The target is ATP synthase subunit delta from Bdellovibrionales.

Target sequence: MKKTKLAQTYSKAYYSLAMEQACIKEVLKDCNNLLALFEKEPSFLLFFDNQVSSIKKQKQALQVVLDKFSFHTVTKNFLSLLLENKRFFLIKNIISLLFLLQNEHNKILKGSVISVASLSDLEKKQLETALVDQFKANVTLEYKQDPSLAEGFIVRIAGHTLNTSFNNKIDNLNKHIKRNLSF

Starting binder sequence: MSDLSEEEKEAVKARMAKILRENMDDMSDDEMRRLARIIGRLVIEDDAFLEFMNETIDALKAEKAAAQ

Predicted structure:
Amino acid sequence: MKKTKLAQTYSKAYYSLAMEQACIKEVLKDCNNLLALFEKEPSFLLFFDNQVSSIKKQKQALQVVLDKFSFHTVTKNFLSLLLENKRFFLIKNIISLLFLLQNEHNKILKGSVISVASLSDLEKKQLETALVDQFKANVTLEYKQDPSLAEGFIVRIAGHTLNTSFNNKIDNLNKHIKRNLSF
Amino acid sequence: MSDLSEEEKEAVKARMAKILRENMDDMSDDEMRRLARIIGRLVIEDDAFLEFMNETIDALKAEKAAAQ
């Protein structure tokens, strides 16, 4: 339980950094390569998981391996951090959770919003937040104006068409989504 | 990911001998052998390297014993 929570903390931090540095694709490739190395030579984990070993020698040895493979700097720094904190034993769990985080992120639903007047930035953010919360996925919305609409706006997403009044748009959208969201 | 040249392999050998010499007082025999396996199988990808590293470990241990 506590080990799983610690691995979640590291994986979220690793994922956030990879996204900030725009290198998530390279990081995921590095993680696949690491898993392959662990499978090819099990002594890899045994050597680096030694809690009583000097961190200095572990860093020296790790650098020899990393120099062979073109790992991204974010990956190299993260592995060094795990060694410094004596947490290298979590690496397989961290990688597994990282792939789960990317799978959740890749749940991207495309949709469109058609409205009589342009939505403000605040209104767009509120709408996007509501859709993310209800569909448990990220959304990408195209915004279009159609002055011929009677009022409110039309949301088309995930095969649904949702009409709502402008005056209560977010609350009505949430209720409409809940009634129409079925699989 | 390309095969290492002979010059690159010799550089890895020299680097590993340095690491072993600097850390042998802090490493068990099992740890040194594990490190040799890691480098031989993942970096050099040549079983002859493992034999070379095991001989290097034995030589370093003999040097230490003779100096005592």

Every structure and effect described here is a computed prediction, not a measurement.

## Trial 1

Binder R15 lies against target V64 and pairs with target D67, I19 touches target Q60, and E45 forms salt bridges with target K40 and K68. Would the R15L, I19S, E45Q variant be predicted to bind more weakly than its parent, the starting design, or more strongly?

Much more weakly, the prediction says. No reliable bound pose emerges, plausibly because the edits remove salt bridges and nonpolar packing together. The parent, always the best design so far, stays unchanged.

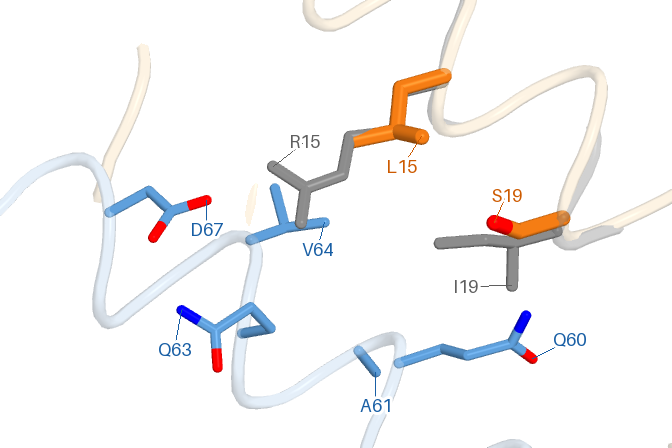
R15L and I19S laid onto the parent's pose near target Q60, V64 and D67, with old side chains gray, new ones orange and target residues blue. Only one of the repeated predictions is pictured each time, with dashes for its possible hydrogen bonds; the text counts only contacts that most of the models share.

## Trial 2

Binder L4 grazes target K68, R15 meets target V64 and D67, and loop residue M27 rests on target F47 and K57. Do L4F, R15G and M27F give better predicted affinity than the parent has?

No, predicted affinity is far poorer, and the binder's placement becomes uncertain. Glycine may loosen its first helix, and a rigid ring may not fit where flexible methionine does.

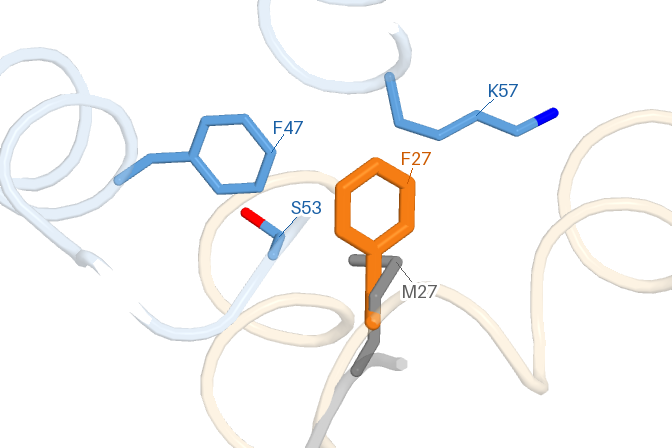
M27F beside target F47, S53 and K57.

## Trial 3

Binder A11 and M24 make no steady contact, while R34, in the second helix, touches target S43. Judge the A11E, M24P, R34Q variant: does modelled binding drop?

No, predicted binding climbs, and this becomes the parent. Q34 packs against target F47, P24 brushes target K57, and E11 stays off the interface. Backbone hydrogen bonds to target K57 now come from binder I19 and L20 instead of D26. Proline may reshape the loop favorably, though no single edit can be credited.

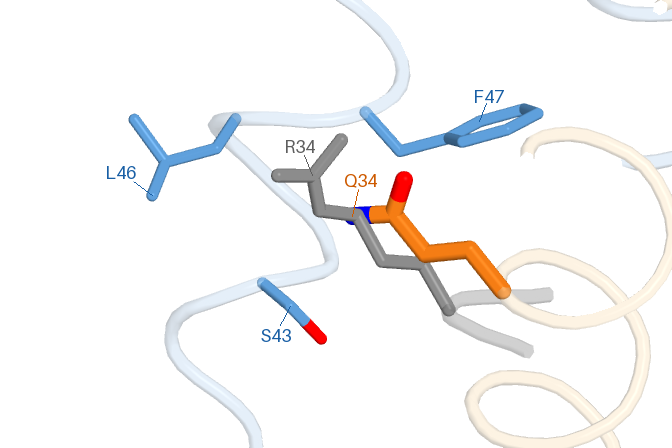
R34Q with target S43, L46 and F47.

## Trial 4

Along the binder's second helix, E31 hydrogen-bonds to target S53, L35 covers target F47 and A61, and I38 meets target S43, F44 and F47. If we introduce E31L, L35E and I38T, should we expect improvement?

No, expect a steep decline, with no convincing complex. Charged or polar side chains at 35 and 38 probably suit the target's phenylalanine patch badly, since burying them means stripping away their water.

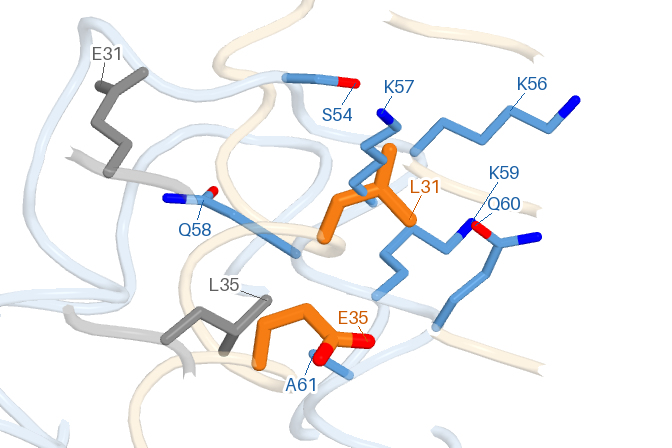
E31L and L35E laid onto the parent's pose near target S54, K57 and A61.

## Trial 5

In the binder's loops, L4 grazes target K68, D26 hydrogen-bonds to target S54 and pairs with target K57, and E45 pairs with target K40. Would the L4K, D26Q, E45W variant be expected to bind more weakly or more strongly?

Far more weakly, by prediction, and without a dependable pose. Removing two acids and adding a lysine probably works against this lysine-rich surface.

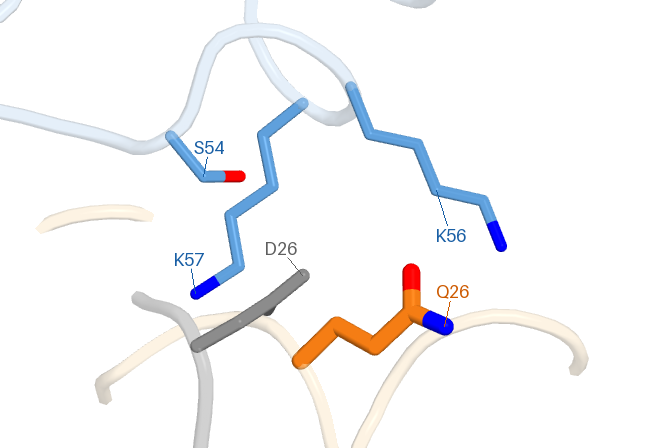
D26Q near target S54, K56 and K57.

## Trial 6

In the binder's second helix, D29 and G40 have no steady partner, and E31 hydrogen-bonds to target S53. Do D29E, E31H and G40Y give better computed affinity?

Yes, predicted affinity is better, and all three edits carry forward into the new parent. H31 leans on target V52, while E29 and Y40 make no lasting contact. Binder D26 and M27 gain packing against target S53, and D26 bonds to the backbone of target S54. A snugger loop may help, as may replacing a glycine within a helix.

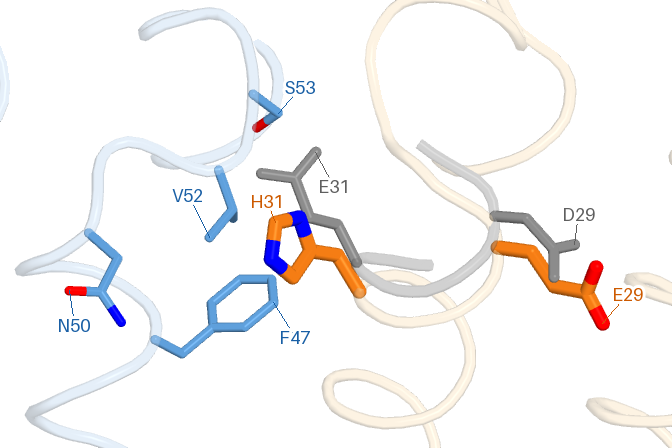
E31H and D29E with target F47, N50, V52 and S53.

## Trial 7

Binder L4 now rests on target K68, M16 sits against target V64, and E22 has a salt bridge to target K56 and a backbone bond to target K57. With L4I, M16F and E22Q, does predicted binding drop?

Yes, modelled binding drops. I4 and F16 lose steady contact, and Q22 keeps the backbone bond but trades the salt bridge for a hydrogen bond to target Q60. That exchange seems not to repay the lost packing.

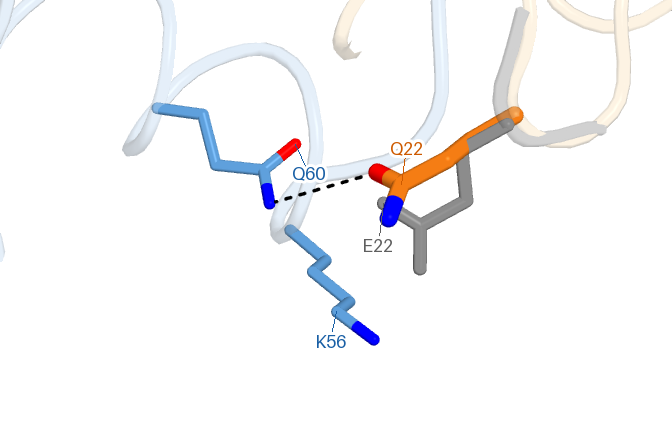
E22Q beside target K56 and Q60.

## Trial 8

Binder V12 skims target V64, D26 engages target S53, S54 and K57, and L42, in the second helix, nestles against target K40, E41 and F44. Should we expect V12Y, D26Q and L42A to improve the binder?

No, expect a large decline, with no trustworthy pose. Alanine is probably too small to fill leucine's place, and glutamine cannot keep the salt bridge to target K57.

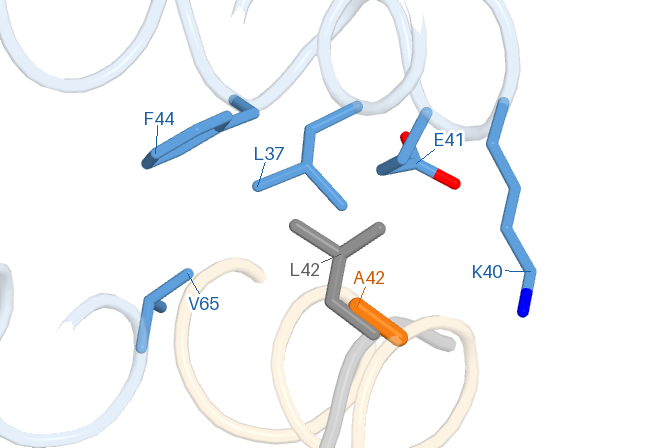
L42A laid onto the parent's pose among target L37, K40, E41 and F44.

## Trial 9

Binder M27 touches target F47, S53 and K57, and L35 touches target F47 and A61. Binder R41 hydrogen-bonds to target K40 and pairs with target E41. Would M27R, L35F and R41N make predicted binding weaker or stronger?

Much weaker, as modelled. R27 disengages, F35 keeps its partners and adds target K57, and N41 replaces the salt bridge with a hydrogen bond. Binder I19, E22 and N23 lose their backbone bonds to target K57, suggesting that the added charge or bulk disturbs the fit around that lysine.

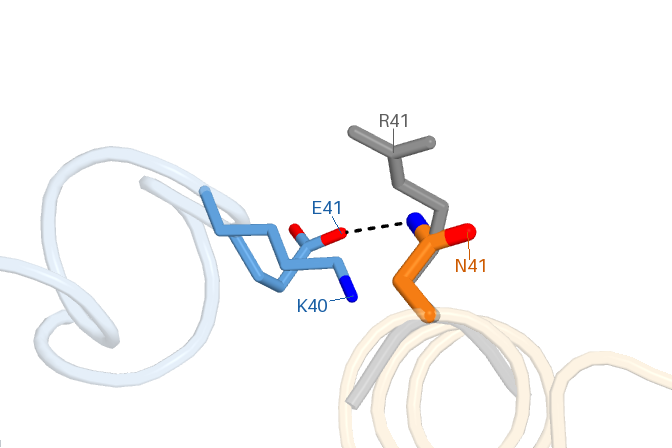
R41N with target K40 and E41.

## Trial 10

Binder L35 lies on target F47 and A61, L42 meets target K40, E41 and F44, and E45 pairs with target K40. Do L35G, L42R and E45Q give better predicted affinity?

No, computed affinity is far poorer, and the binder cannot be placed with confidence. Losing both leucines likely strips away much of the nonpolar contact, while the charge changes disfavor approach to target K40.

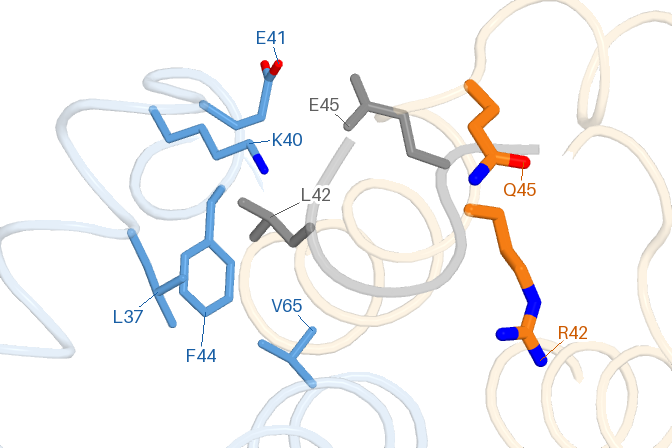
L42R and E45Q laid onto the parent's pose near target K40, E41 and F44.

## Trial 11

Binder H31 touches target V52, R41 bonds with target K40 and E41, and L42 sits against those two and target F44. Judge H31E, R41E and L42F together: does computed binding drop?

Yes, it is predicted to drop sharply. E31 retains target V52 and hydrogen-bonds to target S53, while F42 contacts target L37, E41 and F44. Binder E41 now sits close to target E41, so repulsion in place of a salt bridge is a likely contributor.

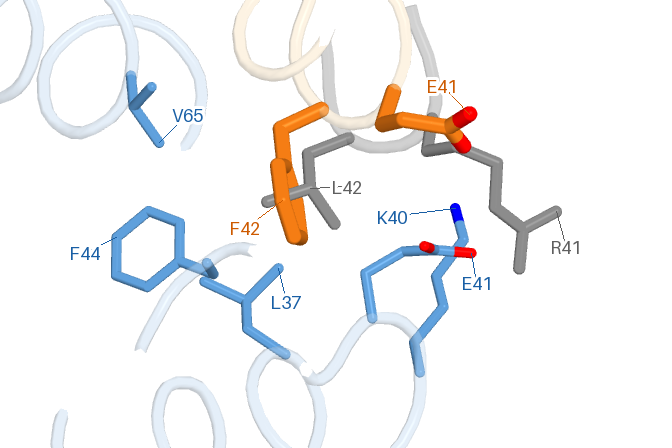
L42F and R41E with target L37, K40, E41 and F44.

## Trial 12

Binder S2 makes a backbone bond to target K68, D26 engages target S53, S54 and K57, and L42 touches target K40, E41 and F44. If we introduce S2W, D26S and L42F, should we expect the binder to improve?

No, expect a severe decline. W2 keeps the backbone bond, but S26 has only a hydrogen bond to target K57. F42 additionally reaches target L37 and F69, yet binder R41 and E45 each lose an interaction with target K40. The lost salt bridges at 26 and 45 may outweigh the wider packing.

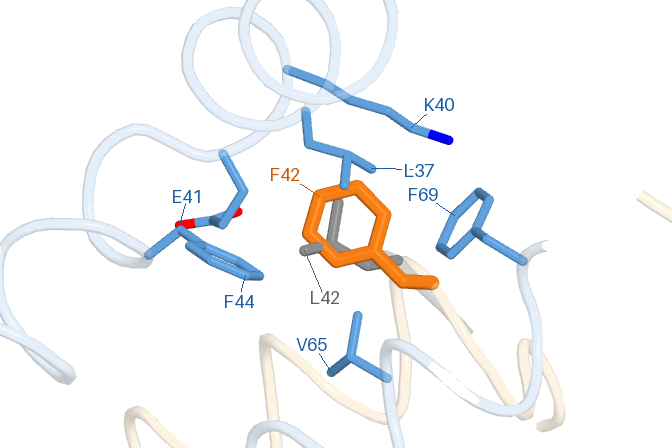
L42F among target L37, K40, F44 and F69.

## Trial 13

Binder I19 contacts target K57 and Q60, L35 contacts target F47 and A61, and L42 contacts target K40, E41 and F44. Would the I19L, L35Q, L42K variant be predicted to bind more weakly or more strongly?

Far more weakly, the prediction suggests, and no clear binding mode remains. Glutamine and lysine are probably poor substitutes for leucine against the target's aromatic rings.

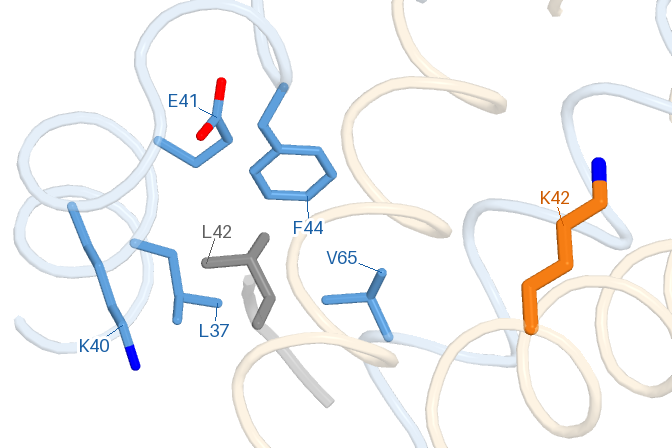
L42K laid onto the parent's pose near target K40, E41 and F44.

## Trial 14

Binder M1 grazes target K40 and K68, L20 brushes target K57, and M27 rests on target F47, S53 and K57. Do M1I, L20F and M27K give better modelled affinity?

No, expected affinity is much poorer. I1 only skims target K68 and F20 packs against target K57, but K27 loses steady contact. The same backbone bonds to target K57 vanish as in the variant carrying M27R, which suggests that positive charge at 27 is unwelcome.

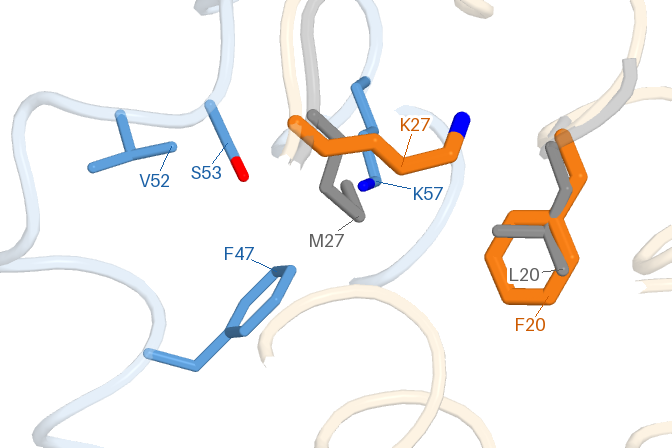
M27K and L20F with target F47, S53 and K57.

## Trial 15

Binder M1 lightly touches target K40 and K68, H31 leans on target V52, and Q34 meets target F47. With M1D, H31E and Q34R, is binding expected to drop?

No, predicted binding holds about steady, and the parent is retained. D1 has no steady contact, E31 still touches target V52, and R34 grazes target N50. Binder D26 loses its hydrogen bonds to target S54. Two earlier edits are reversed here, so the earlier gains may owe more to their companions, unless M1D masks a loss.

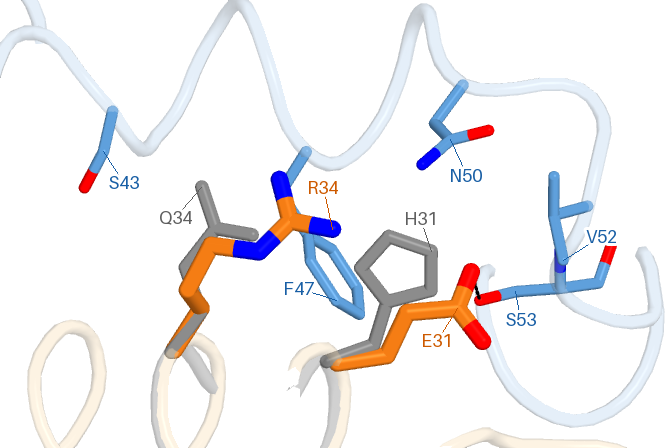
H31E and Q34R near target F47, N50 and V52.

## Trial 16

Binder P24 brushes target K57, I39 in the second helix sits against target V64, and E45 pairs with target K40. Should we expect P24L, I39L and E45S to improve the binder?

No, expect a large decline. L24 and S45 make no steady contact, and L39 only skims target V64 and V65. Binder I19 and N23 lose backbone bonds to target K57. A looser loop, poorer packing and the missing salt bridge could all contribute.

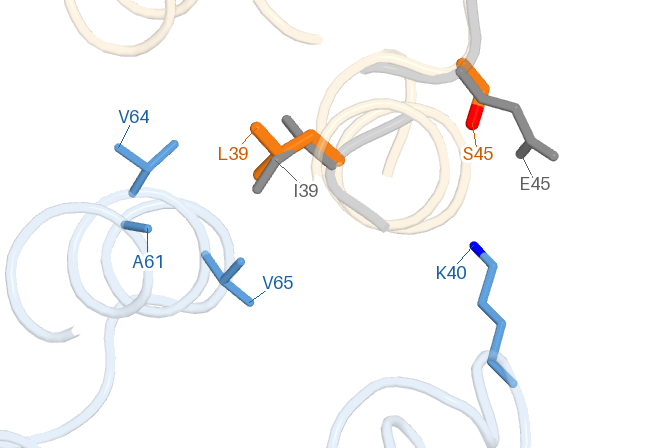
I39L and E45S with target K40, V64 and V65.

## What the predictions favor

The best design comes from trial 6 and carries A11E, M24P, D29E, E31H, R34Q and G40Y. It is predicted to bind far better than the start, with a confidently modelled interface.

Its sequence: MSDLSEEEKEEVKARMAKILRENPDDMSEDHMRQLARIIYRLVIEDDAFLEFMNETIDALKAEKAAAQ

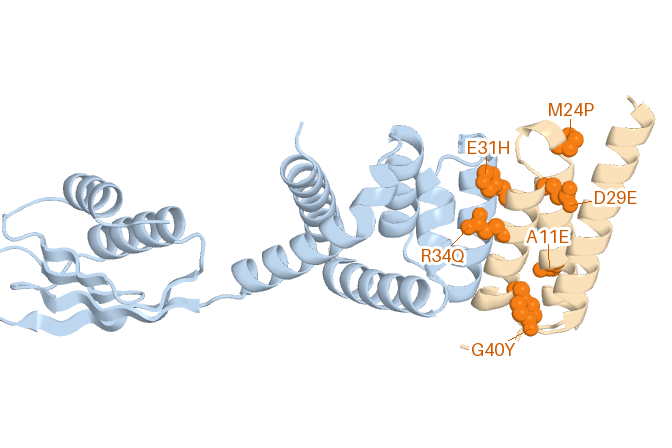
The whole final complex, with the target pale blue, the binder pale orange and side chains that differ from the start as orange spheres.

Because edits always come in groups, preferences at single positions are inferences. The predictions favor a nonpolar binder face, with M27, L35, I38 and L42 covering target F44 and F47, and M16, I39 and V43 covering target V64 and V65.

Around that face they favor complementary charges: binder acids at 22, 26 and 45 for target K56, K57 and K40, and binder arginines at 15 and 41 for target D67 and E41. They also favor backbone bonds from binder 19, 22 and 23 to target K57, perhaps supported by proline at 24. Binder positions 31 and 34 appear more tolerant.

The changes to avoid, on these predictions, are polar or small replacements for binder L35 and L42, positive charge at 27, an acid at 41, and loss of the acids at 26 and 45. Extra bulk is no shortcut either, as every variant with phenylalanine at 16, 27, 35 or 42 fares worse than its parent.